A minibinder for an Actinomycetes flavin reductase family protein

The target was a flavin reductase family protein from Actinomycetes, possibly a single domain of it: MIRGIDDPVLLRRGFTLYPRGVMAVAARVDGVLTGFAVSAFTSVSLDPPLGLICVDKASTTWPSLSRAETLGVSVLAEEHAWLGRQLASRRGDRFAGAEFKERPGGALWLRGSVARFDASIDAVHDGGDHLLVVLRVSDMEADPSVPPLLWHDTAFGAVAPLGNK

The starting design was a 90-residue minibinder: MRRYGLTDEEAEIGREILEEIAERYRRRGRPANPKVIVANIYWRLKDDLIIFDGDADDLDDFLDAARARYPDRSDEEIEQFARNVVKAFL

A model of the two together, with the target as the first chain:
Amino acid sequence: MIRGIDDPVLLRRGFTLYPRGVMAVAARVDGVLTGFAVSAFTSVSLDPPLGLICVDKASTTWPSLSRAETLGVSVLAEEHAWLGRQLASRRGDRFAGAEFKERPGGALWLRGSVARFDASIDAVHDGGDHLLVVLRVSDMEADPSVPPLLWHDTAFGAVAPLGNK
Amino acid sequence: MRRYGLTDEEAEIGREILEEIAERYRRRGRPANPKVIVANIYWRLKDDLIIFDGDADDLDDFLDAARARYPDRSDEEIEQFARNVVKAFL
């Protein structure tokens, strides 16, 4: 049993116990491939079609990425754990070895992802040390046969069906 | 006398760096206190925790500031300093 609202180490640990997927958010901005990974994603609305991501206000990439006309948002597959780490790093070429399809408007869709979306910023709200970024989805495709990547308890994981017995 | 592998001077420099980073973040509109920054550095050092929040990296910011304060230390010595500061201020 973990307790401690006044302890940021324990609070962060508590948040990581909620299992999440990992999303690549990427676009070509002013001719440059730009992007990062987020696990703070949720669907918001079907009509209008909205999602949400949370971005740390100290992000060094978001000032550029937020200028994209269209953002590509891709659900990382189980095989993309290496890319999740790479997109989160401030060192090296984030796009090395990654296969993205460029969309009209500059959005980048990760090939082989579970699902991929074209999105634009609908609203930005203050979320304390994060921005709450509401995304309006304008196009999508999905491959539900592709197993998704999970992030849980500070580790990557995979989906396993609940047992038949 | 060393506590958590830090001299008194090193402990004070570590505290100053954490406050400097927190103040820089506050100027960007991010509420920040040094305990949160220490916690983020702790997780980065412990498990190489990926911050899936748009590439904010409190450890890299700390290491850059530490290198500026100790320009003659090796990368390994700077990383050890970060480990010791985390132990002292966690």

Nothing here was measured: every structure was computed, and every outcome was inferred from those predictions.

The site had three parts. Binder helix 2 lay against a target helix bearing Pro8, Val9 and Arg12. The end of binder helix 1 and the following loop met target Asp56, Lys57 and Ala58. Finally, a long binder loop crossed the target's strands, running from Trp151 and Phe156 toward Arg90 and Arg94. Each variant was made from the best design so far, called the template.

1. The substitution p.Ala39Lys, in helix 2, was predicted to destabilize the complex and was dropped. The alanine had rested against target Pro8 and Val9. Lysine kept Val9 and formed a salt bridge with target Asp7, but left Pro8, while binder Tyr42 and Trp43 also lost packing. The new charge pair apparently did not repay the looser fit.

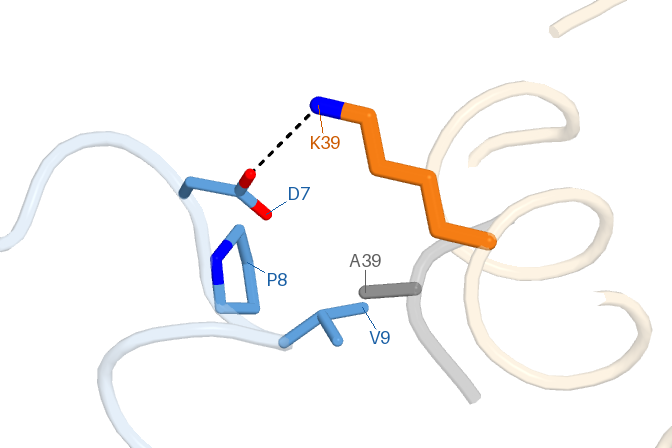
The substitution p.Ala39Lys beside target Asp7, Pro8 and Val9, with the old side chain gray, the new one orange and target residues blue. Only one of the repeated predictions is pictured each time, with dashes for its possible hydrogen bonds; the text follows the consensus of the predictions, so the two can differ.

2. Next door, p.Asn40Ser was predicted to be harmless, without displacing the template. The shorter serine only grazed target Arg12, to which asparagine had been hydrogen-bonded, and binder Ile50 lost touch with target Ala88. That hydrogen bond seemed to contribute little.

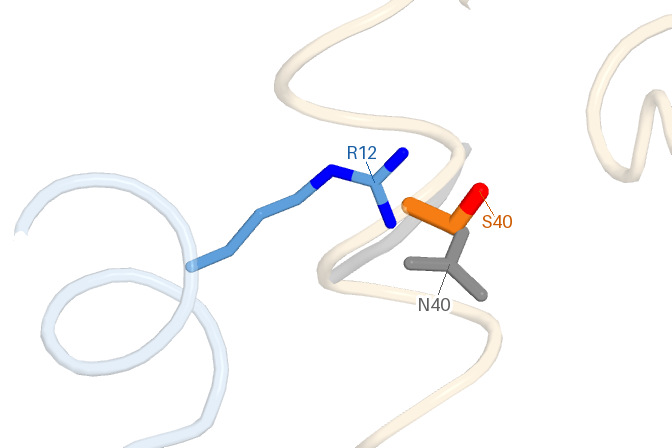
The substitution p.Asn40Ser beside target Arg12.

3. The variant combining p.Lys35Arg, p.Ile50Pro and p.Phe52Arg came out ahead in the prediction and became the template. Where lysine had scarcely reached target Pro8, Arg35 lay against it and hydrogen-bonded to the backbone of target Asp6. In the long loop, Pro50 gave up most of isoleucine's packing on target Arg85 and Ala88. Arg52 surrendered phenylalanine's largely hydrophobic pocket, but made backbone hydrogen bonds with target Ser39 and Ala40 and bonded to His130, despite the nearby positive charges of target Arg12 and Arg20. Binder Ile51 now paired with the backbone of target Ser39 and touched Trp151. The loop may have settled into a better register, although no single substitution could be credited.

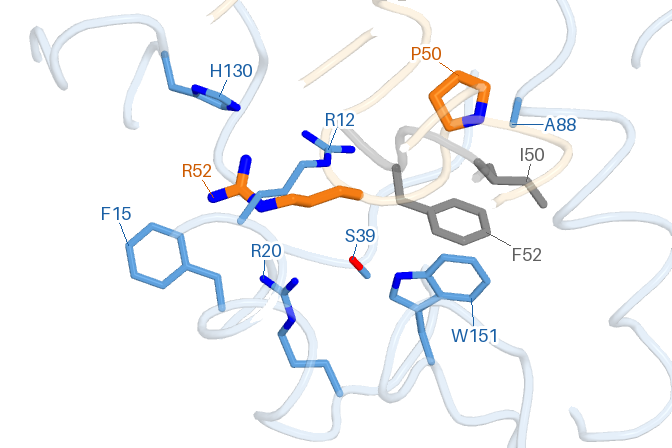
The substitutions p.Phe52Arg and p.Ile50Pro among target Arg12, Arg20, Ser39, Ala88, His130 and Trp151.

4. With p.Trp43Val, the binder was predicted to bind more weakly, so tryptophan stayed in helix 2. Its broad ring had covered target Val9, Arg12, Arg13 and Thr154, and it had hydrogen-bonded to the Val9 backbone. Valine reached only Arg12, and binder Arg52 lost its bond to target His130. A small side chain with no donor probably could not replace the indole.

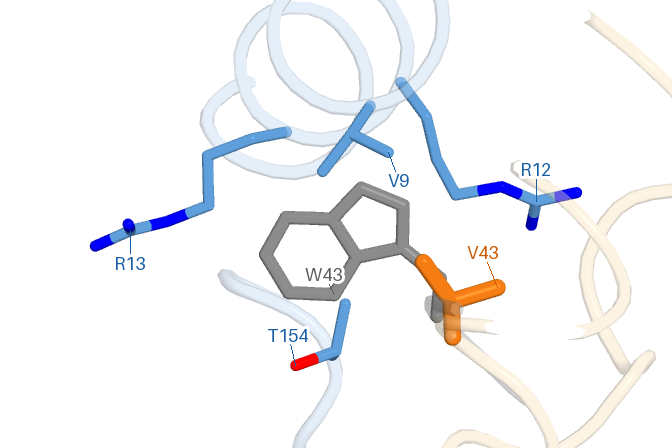
The substitution p.Trp43Val with target Val9, Arg12, Arg13 and Thr154.

5. Together, p.Ala39Leu, p.Pro50Trp and p.Arg52His were far inferior by the score and were discarded. Leu39 kept alanine's partners, Trp50 lay against target Arg12 and Thr16, and His52 hydrogen-bonded to target Arg20. However, the backbone-to-backbone pairing of position 52 with target Ser39 and Ala40 disappeared, as did binder Arg35's hold on target Asp6 and Pro8. Those losses may have mattered, but the blame could not be apportioned.

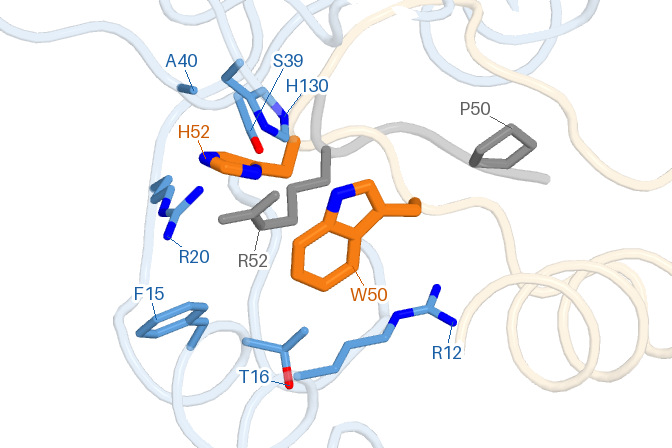
The substitutions p.Arg52His and p.Pro50Trp among target Arg12, Thr16, Arg20, Ser39, Ala40 and His130.

6. The combination of p.Pro31Lys, p.Arg35Asn and p.Ala56Leu came out far behind in the prediction, leaving the template unchanged. Binder Pro31 had touched target Gly128 and Asp129, Arg35 had held target Asp6 and Pro8, and Ala56 had sat against target Asp56 and Ala58. The variant could not be placed reliably on the target, so there were no new contacts to explain the result.

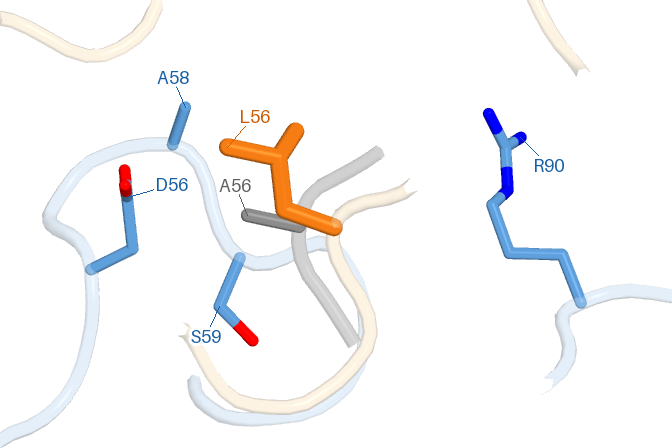
The substitution p.Ala56Leu with target Asp56, Ala58, Ser59 and Arg90.

7. In helix 1, p.Tyr25Asn was predicted to be very harmful and was rejected. Tyrosine had leaned on target Ala58; with asparagine, the binder's placement became uncertain. That contact alone hardly explained so large an effect, though the ring may also have supported the binder's own fold.

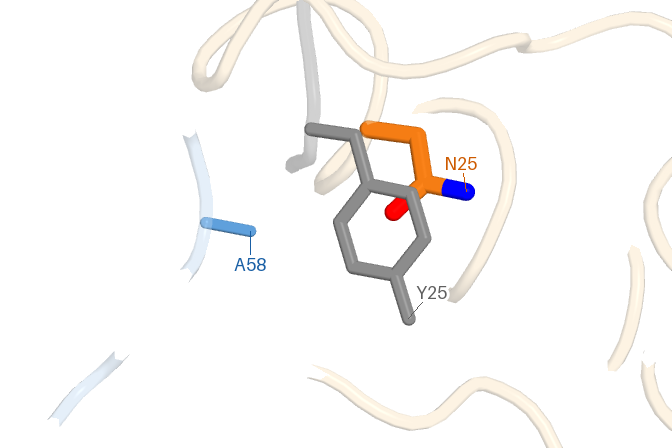
The substitution p.Tyr25Asn beside target Ala58.

8. In the long loop, p.Asp55Tyr was predicted to destabilize the complex, and aspartate was retained. It had hydrogen-bonded to target Ser59, Thr60 and Thr61 and formed a salt bridge with Arg94. Tyrosine lost this network and lay against target Arg12 and His130 instead. A niche of hydrogen-bond donors beside a positive charge presumably suited a compact carboxylate better than a neutral ring.

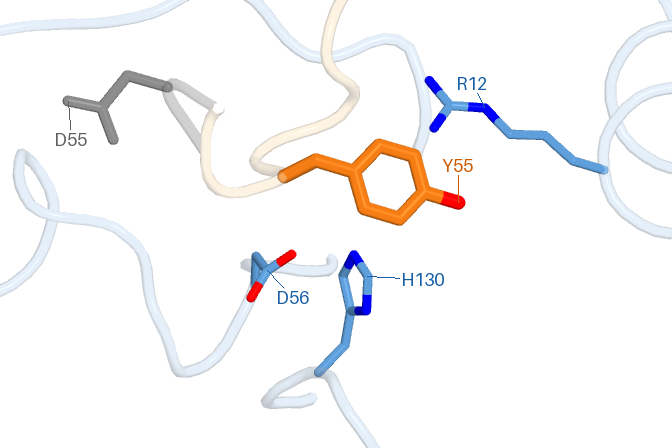
The substitution p.Asp55Tyr with target Arg12, Asp56 and His130, the old binder overlaid on the new pose.

9. The variant p.Asp53Gly was predicted to bind more tightly and became the template. This loop aspartate had hydrogen-bonded to target His130, but had also sat close to the negative charge of target Asp56. Glycine gave up the side-chain contacts while keeping the backbone hydrogen bond to Asp56. Relief of repulsion was a likely reason, perhaps helped by glycine's conformational freedom.

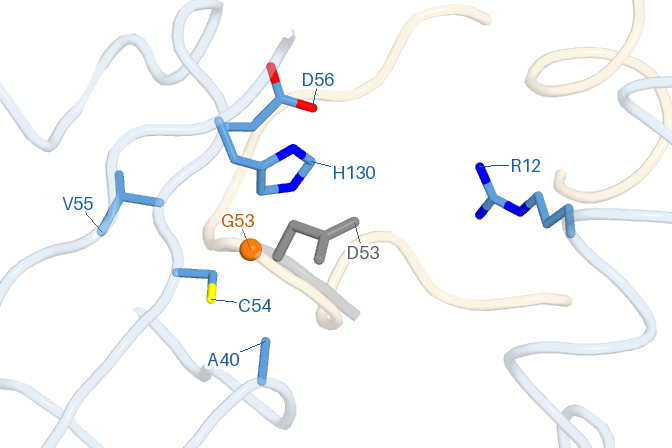
The substitution p.Asp53Gly among target Arg12, Ala40, Cys54, Val55, Asp56 and His130.

10. In the loop after helix 1, p.Arg30Tyr was inferior by the score and was set aside. Tyrosine still touched target Lys57 and Ala58 and added a bond to the Ala58 backbone, but lost arginine's salt bridge with target Asp56. Binder Gly29 and Pro31 lost their contacts too, suggesting that arginine had anchored this stretch.

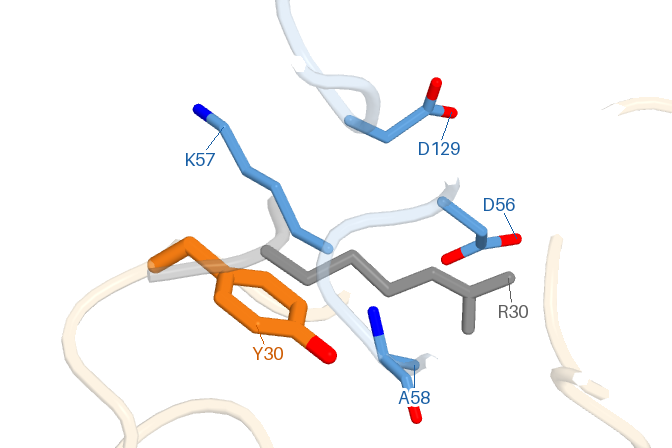
The substitution p.Arg30Tyr with target Asp56, Lys57, Ala58 and Asp129.

11. The loop substitution p.Leu49Ile came out about level in the prediction, and the template kept leucine. Both isomers nestled against target Arg85, Trp151 and Phe156, with only small packing changes elsewhere. This patch appeared to accept either hydrophobic shape.

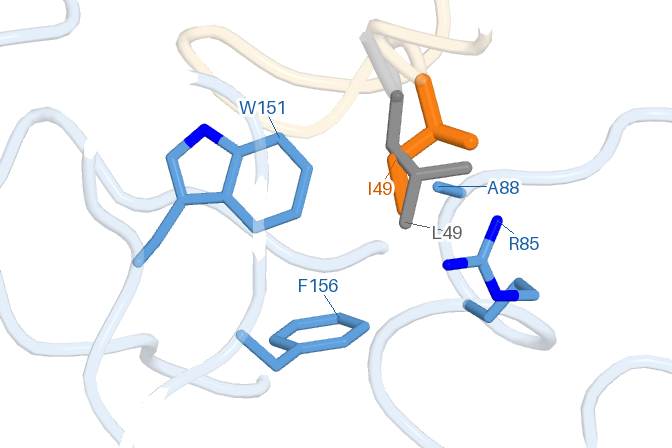
The substitution p.Leu49Ile with target Arg85, Ala88, Trp151 and Phe156.

12. Farther along that loop, p.Ala56Met was predicted to be harmful and was not kept. Methionine preserved the contacts with target Asp56 and Ala58 and also reached Ser59. Yet binder Arg28 lost its bond to the backbone of target Ser59, and binder Arg52 its backbone pairing with target Ser39. The extra bulk may have pushed these groups out of alignment.

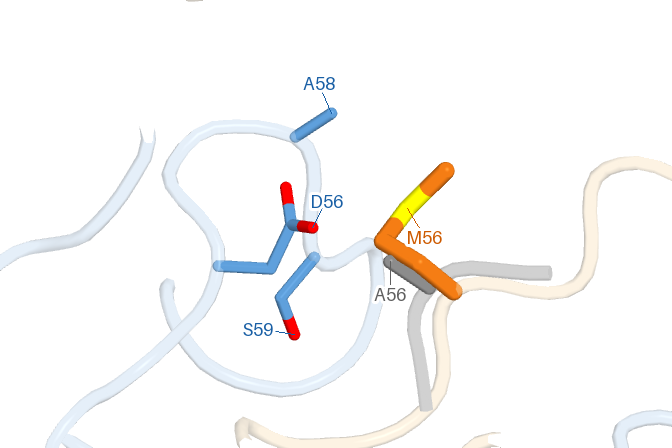
The substitution p.Ala56Met with target Asp56, Ala58 and Ser59.

13. In helix 3, p.Asp60Tyr was predicted to stabilize the complex and was carried forward. The aspartate had by then been salt-bridged to target Arg91, whereas tyrosine lay against target Arg90. Binder Asp64 also lost its bridge to Arg91, and binder Asp55 its bond to target Thr60. Aromatic rings pack well against arginine, which may have outweighed charge pairs that had to compete with water.

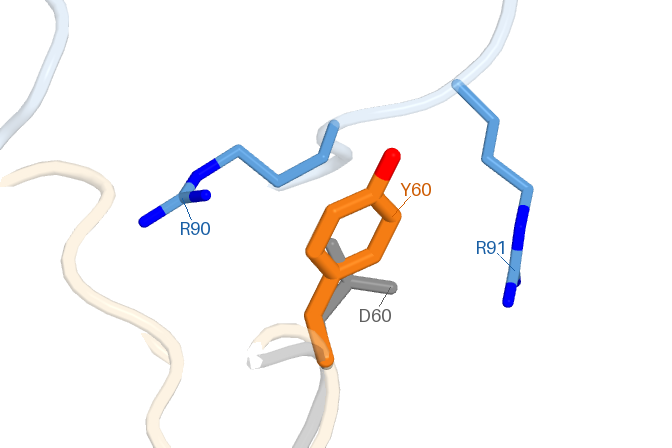
The substitution p.Asp60Tyr beside target Arg90 and Arg91.

14. With p.Asp48Leu, p.Leu49Asp and p.Arg52Gln in its long loop, the binder was predicted to bind more weakly, and the template stood. The salt bridge to target Arg12 passed from position 48 to Asp49, which lacked leucine's contacts with target Arg85 and Phe156. Gln52 touched Arg12 but no longer paired with the backbone of target Ser39 and Ala40, and binder Ile51 lost its Ser39 pairing as well. The loop seemed to have slipped, though the individual effects were not separated.

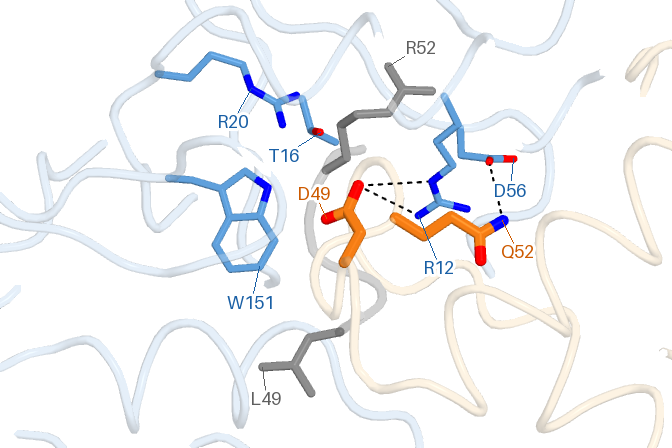
The substitutions p.Arg52Gln and p.Leu49Asp with target Arg12, Thr16, Arg20, Asp56 and Trp151, the old binder overlaid on the new pose.

15. On the newer template, p.Arg30Tyr came out behind in the prediction and was dropped. Tyrosine touched only target Lys57, losing Ala58, Asp129 and the salt bridge with Asp56. Both tests of this substitution thus pointed to that charge pair.

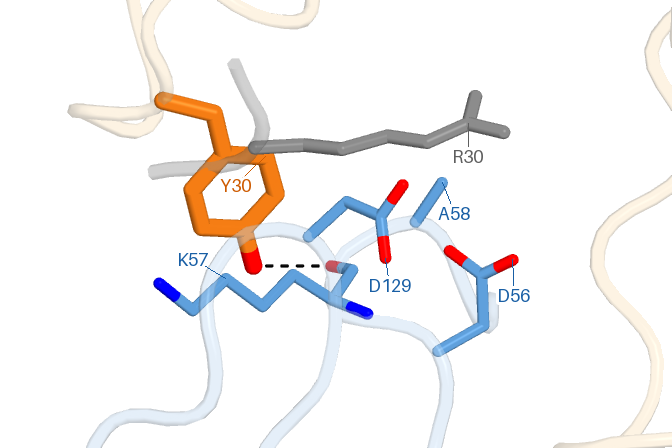
The substitution p.Arg30Tyr among target Asp56, Lys57, Ala58 and Asp129.

The best design was variant 13, carrying p.Lys35Arg, p.Ile50Pro, p.Phe52Arg, p.Asp53Gly and p.Asp60Tyr. It was far superior to the start by the score, and its interface was confidently predicted.

Its sequence was: MRRYGLTDEEAEIGREILEEIAERYRRRGRPANPRVIVANIYWRLKDDLPIRGGDADDLYDFLDAARARYPDRSDEEIEQFARNVVKAFL

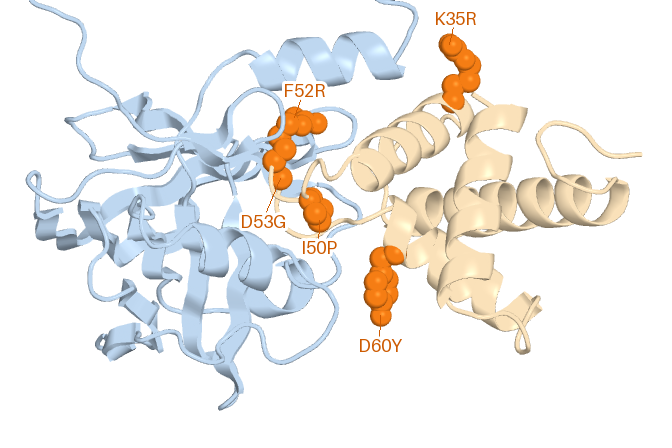
The whole final complex, with the target pale blue, the binder pale orange and side chains that differ from the start as orange spheres.

What, then, did this target want? The predictions favored a binder loop whose backbone, at positions 51 to 54, paired with target Ala37, Ser39, Ala40 and Asp56. Beside it, leucine or isoleucine at 49, together with Ile51, covered target Trp151 and Phe156. They favored glycine at binder position 53, aspartate at 55 for the polar niche by target Arg94, and a small residue at 56. Around that loop, they preferred binder Arg30 opposite target Asp56, and aromatic side chains at 25, 43 and 60. Binder Arg35, Pro50 and Arg52 were supported only as a group. The predictions argued against a negative charge beside target Asp56, larger side chains at binder positions 39 and 56, and changes that pulled the loop's backbone away from target Ser39.